Side-chain swaps in a minibinder against a DUF3347 domain-containing protein

The binder covers a surface made mostly of loops, with a little strand and helix, on a DUF3347 domain-containing protein from Bacteriovoracales. Methionines and cysteines lie there among charged and polar residues, facing the second and third helices of the 74-residue minibinder. All structures and binding effects here are computed estimates that experiments would have to confirm.

Target sequence: MKLITLLMLMMTSAFAHELEFANYLKLQKALAGDDYNAALSAHKTICEDELGHYTANYKDCGKEFKGIEELRNSFKELSQLFIGNGKNKELDQLQIMSCSMAKAKWVQEKGEISNPYYGMKMLSCGEKM

Starting binder: DEERLRRAVREVLREGQRFLRHHARVIPERRRRGNLEGLEDAERAVAAGELDVPALRQLYRYVRRLLRENRARQ

A model of the two together, with the target as the first chain:
């Protein structure tokens, strides 16, 4: 009984971390697509996870944003929290990006560069780390 | 030197803007308009001295890549 309970707890913890990254990536894609309403919704979902592993020190969950640029500024901090030291196993299946113009990093799915700070203004601006 | 880099970045930004204005059928209109706005904003930032050397270099590489990739689609 205890071994089965421990195995189920280990499996649910792994799924929780994957779900946190999935929610982060929804926000990243919304910002890259200039979709403020989708970005607000994704940010709300991230903030509703009170047990979130990566967001314990994130300060902007109660913030009223004046527009997409304020949310992009908060996303810089979220990205640093999700990147951490860069060694999380979930990052092995993703790509860590850097943009010197934005002075910021982000995580995205592997593939074409999809800059969440510039959106359509400079979508492919960035370099893989 | 930084002054030469700034001039080169401004030249490639203007080339990118000219390309986007004259080749409307190469990329989707929403992306073209957004990208044109972005390059115009970047040119203003360069002129205002708001970009450091790493940002200037990344901007130069970005616009050169943009031009190369879009010309290959023609």
């Amino acid at each position: 009984m205890k071994l089965i309970t421990l195995l189920m707890l280990m499996m649910t913890s792994a799924f929780a971390h994957e779900l946190e990254f999935a929610n982060y990536l929804k926000l990243q894609k919304a910002l890259a697509g200039d979709d403020y309403n989708a970005a607000l919704s994704a940010h709300k979902t991230i903030c509703e996870d009170e047990l979130g592993h990566y967001t314990a020190n994130y300060k902007d969950c109660g913030k009223e944003f004046k527009g997409i640029e304020e949310l992009r500024n908060s996303f810089k901090e979220l990205s640093q929290l999700f990147i951490g030291n860069g060694k999380n196993k979930e990052l092995d299946q993703l790509q860590i990006m850097s943009c010197s113009m934005a002075k910021a990093k982000w995580v995205q799915e592997k593939g074409e560069i999809s800059n969440p700070y510039y959106g359509m203004k400079m979508l492919s601006c960035g370099e893989k780390m | 030197d930084e002054e030469r880099l700034r001039r080169a970045v401004r030249e490639v930004l203007r080339e990118g803007q000219r390309f986007l204005r004259h080749h409307a059928r190469v990329i989707p209109e929403r992306r073209r308009r957004g990208n044109l706005e972005g390059l115009e904003d970047a040119e203003r930032a360069v002129a205002a001295g708001e970009l450091d050397v790493p940002a200037l270099r990344q901007l130069y590489r970005y616009v050169r890549r943009l031009l190369r990739e879009n010309r290959a689609r023609q």

The first mutant changes Asp41 to Glu in the binder's second helix, where the aspartate forms a salt bridge with target Lys121. It is predicted to bind better and becomes the best design so far. Glutamate keeps the bridge, perhaps reaching the lysine more comfortably with its extra carbon. Elsewhere, binder Arg30 pairs with target Asp34, while binder Asn35 loses its hydrogen bonds to the target backbone.

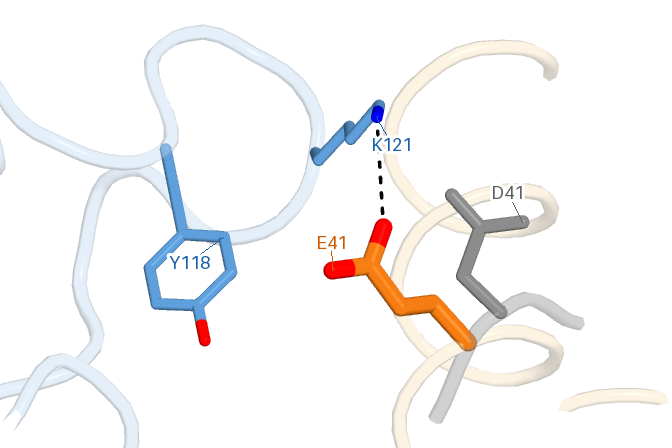
Asp41 to Glu near target Tyr118 and Lys121, with the old side chain gray, the new one orange and target residues blue. Here and below, any dashes link polar atoms that lie close in one sampled model; the discussion ignores those that don't recur across predictions.

Gln58 to Phe replaces a third-helix residue that hydrogen-bonds to the backbone of target Ser98 and Ser100 and rests against Cys99 and Glu127. Binding is predicted to be far worse. The mutant cannot be placed reliably on the target, possibly because a bulky ring without hydrogen-bonding groups suits this site poorly.

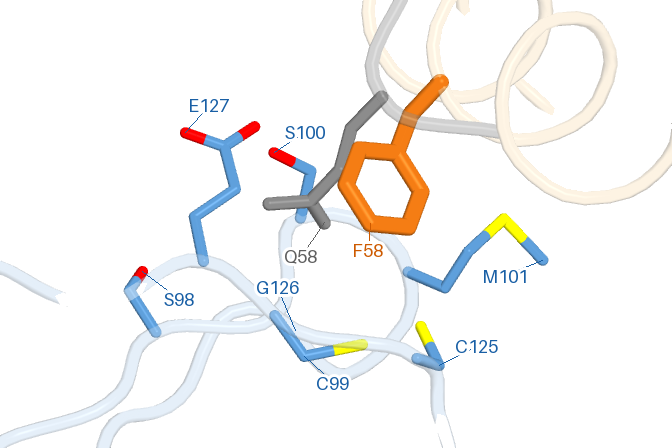
Gln58 to Phe beside target Ser98 to Met101 and Cys125 to Glu127.

Ala47 to Asp and Leu59 to Gly come together. The second-helix alanine has no lasting target contact, and the third-helix leucine only grazes target Met101. This mutant is expected to be a stronger binder, and both swaps are carried forward. Neither position gains contacts, although binder Asn35 recovers its hydrogen bonds, Glu41 lies against target Lys121, and Arg30 loses its salt bridge. The effect may be indirect and cannot be assigned to either swap.

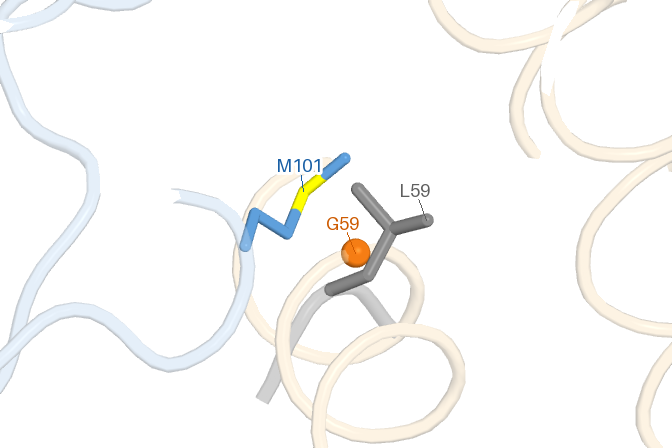
Leu59 to Gly near target Met101.

Glu41 to Ser alters the binder residue that now both touches and pairs with target Lys121. The mutant is predicted to bind far worse. Its position on the target becomes uncertain, probably because serine lacks the charge and reach to hold the lysine.

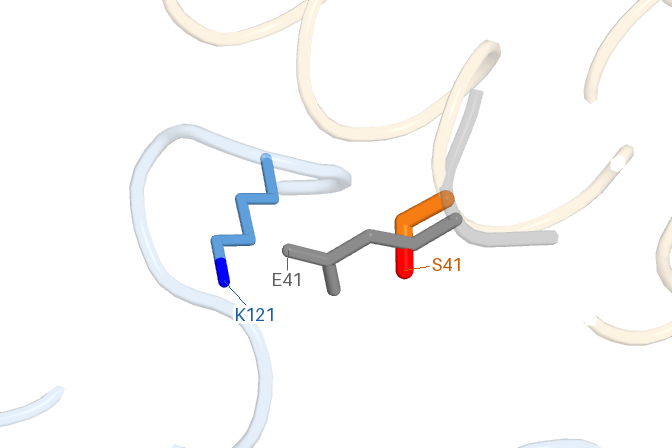
Glu41 to Ser near target Lys121.

Another mutant combines Leu39 to Glu, at a second-helix residue resting against target Met122, with Glu41 to Ser at the Lys121 salt bridge. A much weaker binder is expected. No dependable complex emerges, but the serine swap does that alone, so little can be learned about Glu39.

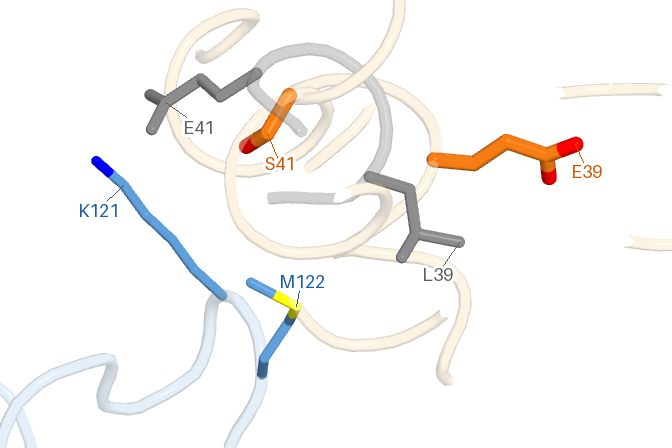
Leu39 to Glu and Glu41 to Ser, laid onto the earlier design's pose, with target Lys121 and Met122.

In the binder's third helix, Ala55 to Ile enlarges a side chain that contacts target Met101. The prediction is for far worse binding, and the docking is unresolved. Since both residues are nonpolar, the likely problem is too little room for a branched side chain.

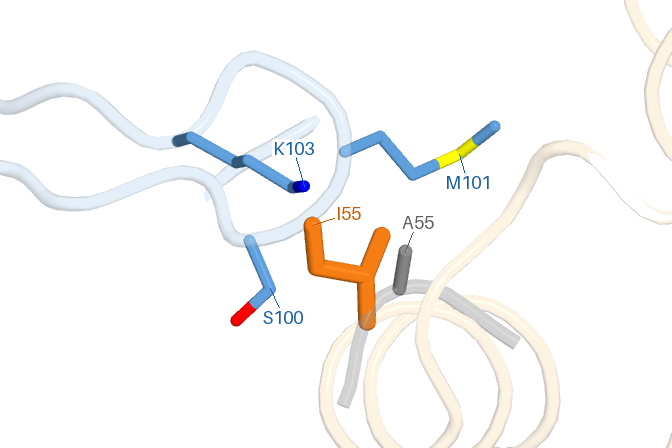
Ala55 to Ile, laid onto the earlier design's pose, with target Ser100, Met101 and Lys103.

Ala42 to Asp changes a second-helix residue in faint contact with target Met101. The mutant is expected to be a far weaker binder. It finds no clear placement, perhaps because a charge is costly to bury beside methionine.

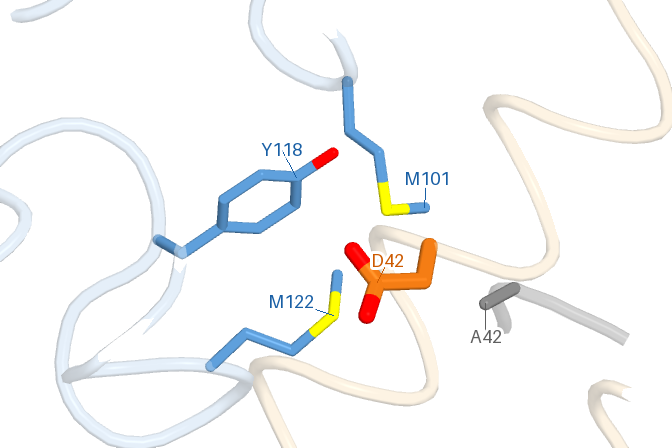
Ala42 to Asp, laid onto the earlier design's pose, with target Met101, Tyr118 and Met122.

Gln58 to Lys replaces the binder glutamine, which in the best design so far sits against target Ser100, Met101 and Cys125. Predicted binding is much worse, with no trustworthy arrangement of the chains. Together with the phenylalanine result, this suggests a snug site suited to a neutral, polar side chain.

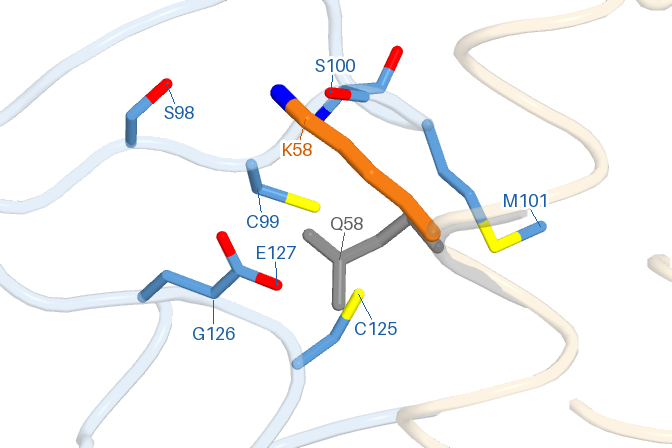
Gln58 to Lys, laid onto the earlier design's pose, with target Ser98 to Met101 and Cys125 to Glu127.

In a binder loop, Asp52 to Lys reverses the charge of a residue salt-bridged to target Lys103. This mutant is predicted to bind far worse. Its binding mode is uncertain, and repulsion between the two lysines is a plausible cause.

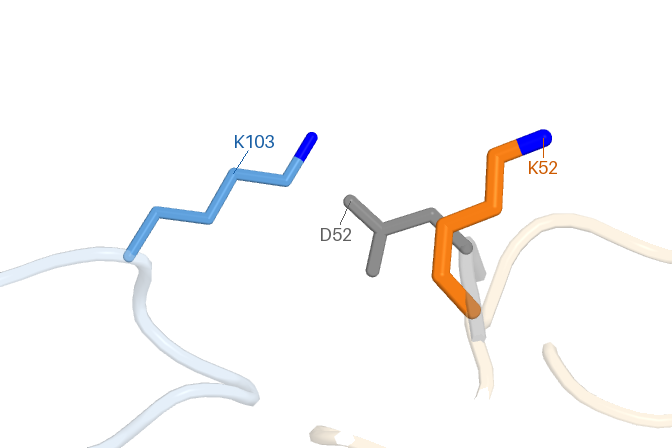
Asp52 to Lys near target Lys103.

Arg61 to Phe and Tyr62 to His alter neighbors in the third helix. The arginine pairs with target Glu127, and the tyrosine covers target Met122, Ser124 and Cys125. The expected result is a far weaker binder that cannot be docked reliably. Either the missing charge or the smaller ring could be responsible.

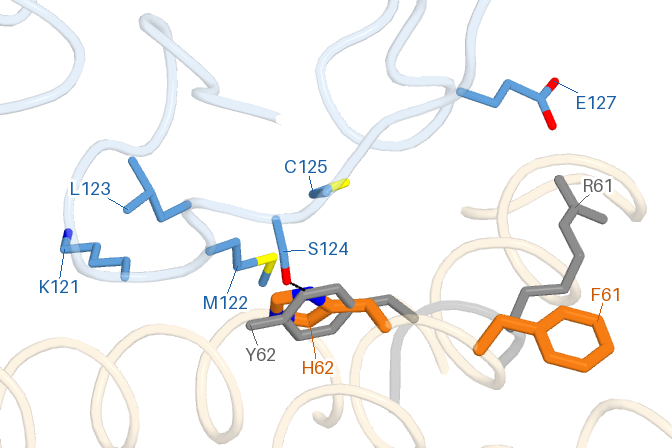
Arg61 to Phe and Tyr62 to His beside target Lys121 to Cys125 and Glu127.

Arg31 to Gln changes a second-helix residue lying against target Met120, and is paired with Tyr62 to Arg over the Met122 patch. Binding is predicted to be much worse, and the complex is poorly defined. Both mutants lacking Tyr62 fare badly, which suggests its broad ring matters, though neither isolates it.

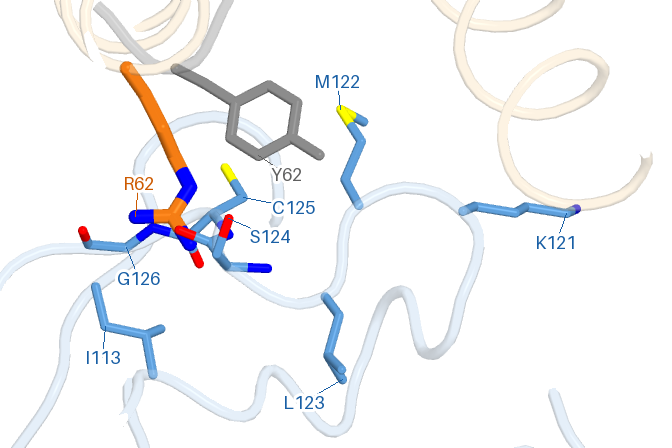
Tyr62 to Arg, laid onto the earlier design's pose, with target Ile113 and Lys121 to Gly126.

Arg30 to Val replaces a second-helix side chain hydrogen-bonded to the backbone of target Gly33. The mutant is expected to be a far weaker binder. Valine keeps no consistent contact with the target and is probably too short to span the gap.

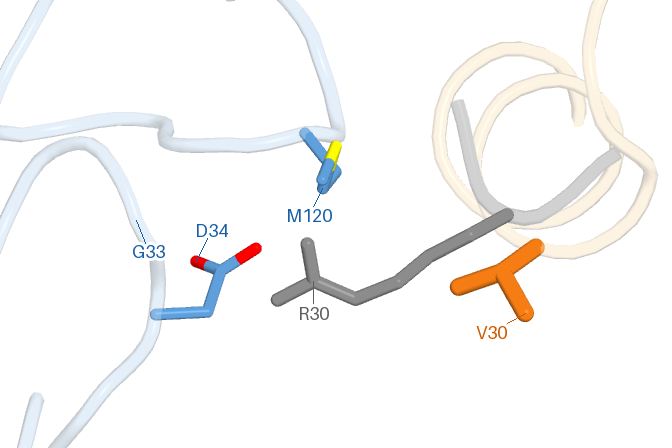
Arg30 to Val near target Gly33, Asp34 and Met120.

Leu39 to Lys changes only the binder leucine that rests on target Met122. It is predicted to bind far worse, leaving the placement unresolved. A nonpolar contact has probably been spoiled by charge, a reading that also fits the earlier mutant with glutamate here.

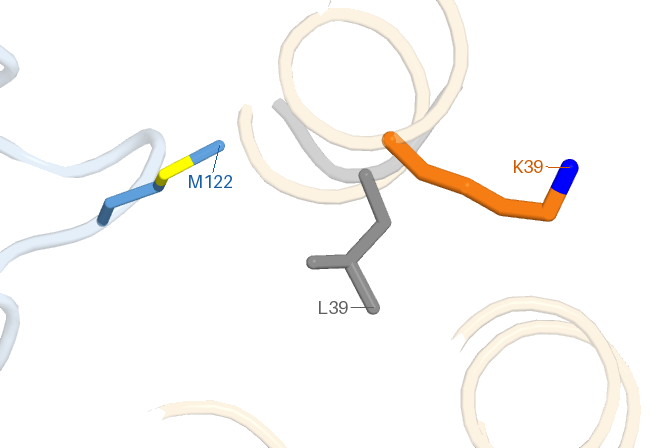
Leu39 to Lys near target Met122.

Asn35 to His accompanies Glu41 to Lys in the second helix. The asparagine hydrogen-bonds to the backbone of target Met120 and Lys121, while the glutamate pairs with that lysine. A much weaker binder is expected, and no convincing complex forms. Repulsion from Lys121 could be enough to explain this, so the histidine's part is unknown.

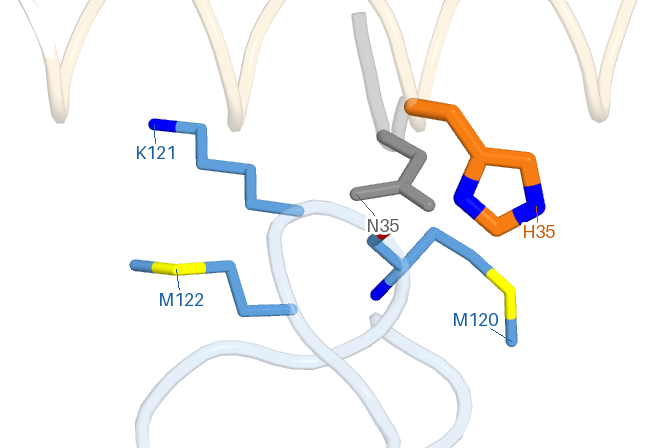
Asn35 to His, laid onto the earlier design's pose, with target Met120, Lys121 and Met122.

Arg30 to Ile and Asn35 to Ile replace binder residues that hydrogen-bond to the target backbone, the former at Gly33 and the latter at Met120 and Lys121. The mutant is predicted to bind far worse. Its position is uncertain, perhaps because isoleucine side chains cannot form hydrogen bonds, but the two swaps cannot be separated.

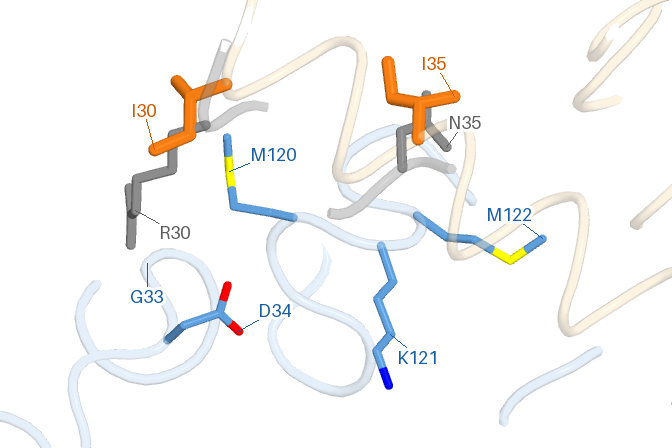
Arg30 to Ile and Asn35 to Ile beside target Gly33, Asp34 and Met120 to Met122.

Gly34 to Ala adds a methyl group in the binder's second helix, where the glycine only brushes target Met120 and Lys121. The mutant is predicted to bind better and is kept. Alanine settles against Met120, likely filling a small gap, and may also steady the helix. Binder Arg30 loses its bond to target Gly33 and Asn35 its bond to Met120, so neither bond appears essential.

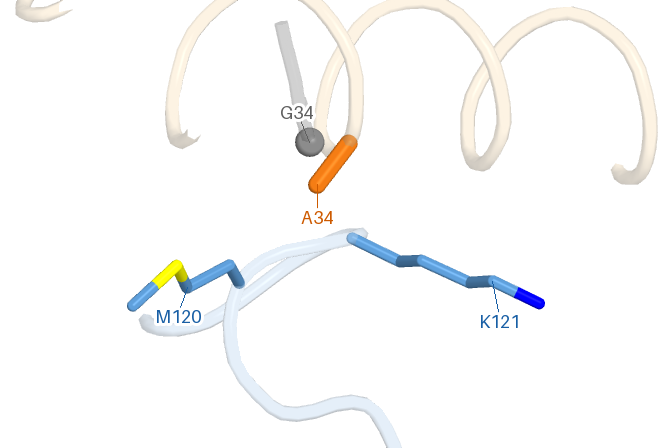
Gly34 to Ala near target Met120 and Lys121.

The best design overall carries Gly34 to Ala, Asp41 to Glu, Ala47 to Asp and Leu59 to Gly. It is expected to be a far stronger binder than the starting design, and its interface is modelled with confidence.

Final binder: DEERLRRAVREVLREGQRFLRHHARVIPERRRRANLEGLEEAERAVDAGELDVPALRQGYRYVRRLLRENRARQ

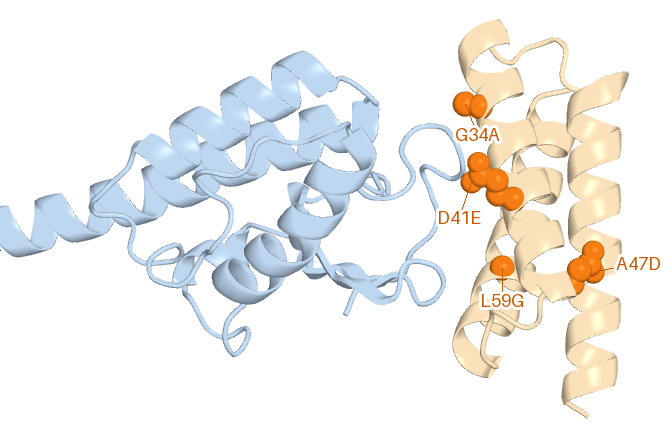
The final complex, with the target pale blue, the binder pale orange and side chains that differ from the start as orange spheres.

The predictions favor a binder that covers the target's methionines closely: binder Arg30, Arg31 and Ala34 against Met120, Leu39 and Tyr62 against Met122, and a small Ala55 and neutral Gln58 against Met101. They also favor complementary charges, with binder Glu37 and Glu41 at target Lys121, an acid at position 52 for Lys103, and Arg61 at Glu127. Binder Asn35 and Arg65 add hydrogen bonds to the target backbone, although Arg31, Asn35, Arg61 and Tyr62 are changed only in paired swaps, and Glu37 and Arg65 are untested. The predictions argue against removing or reversing the acids facing target lysines, placing charge at binder positions 39 or 42, adding bulk at 55, replacing Gln58 with a ring or a positive charge, and shortening Arg30.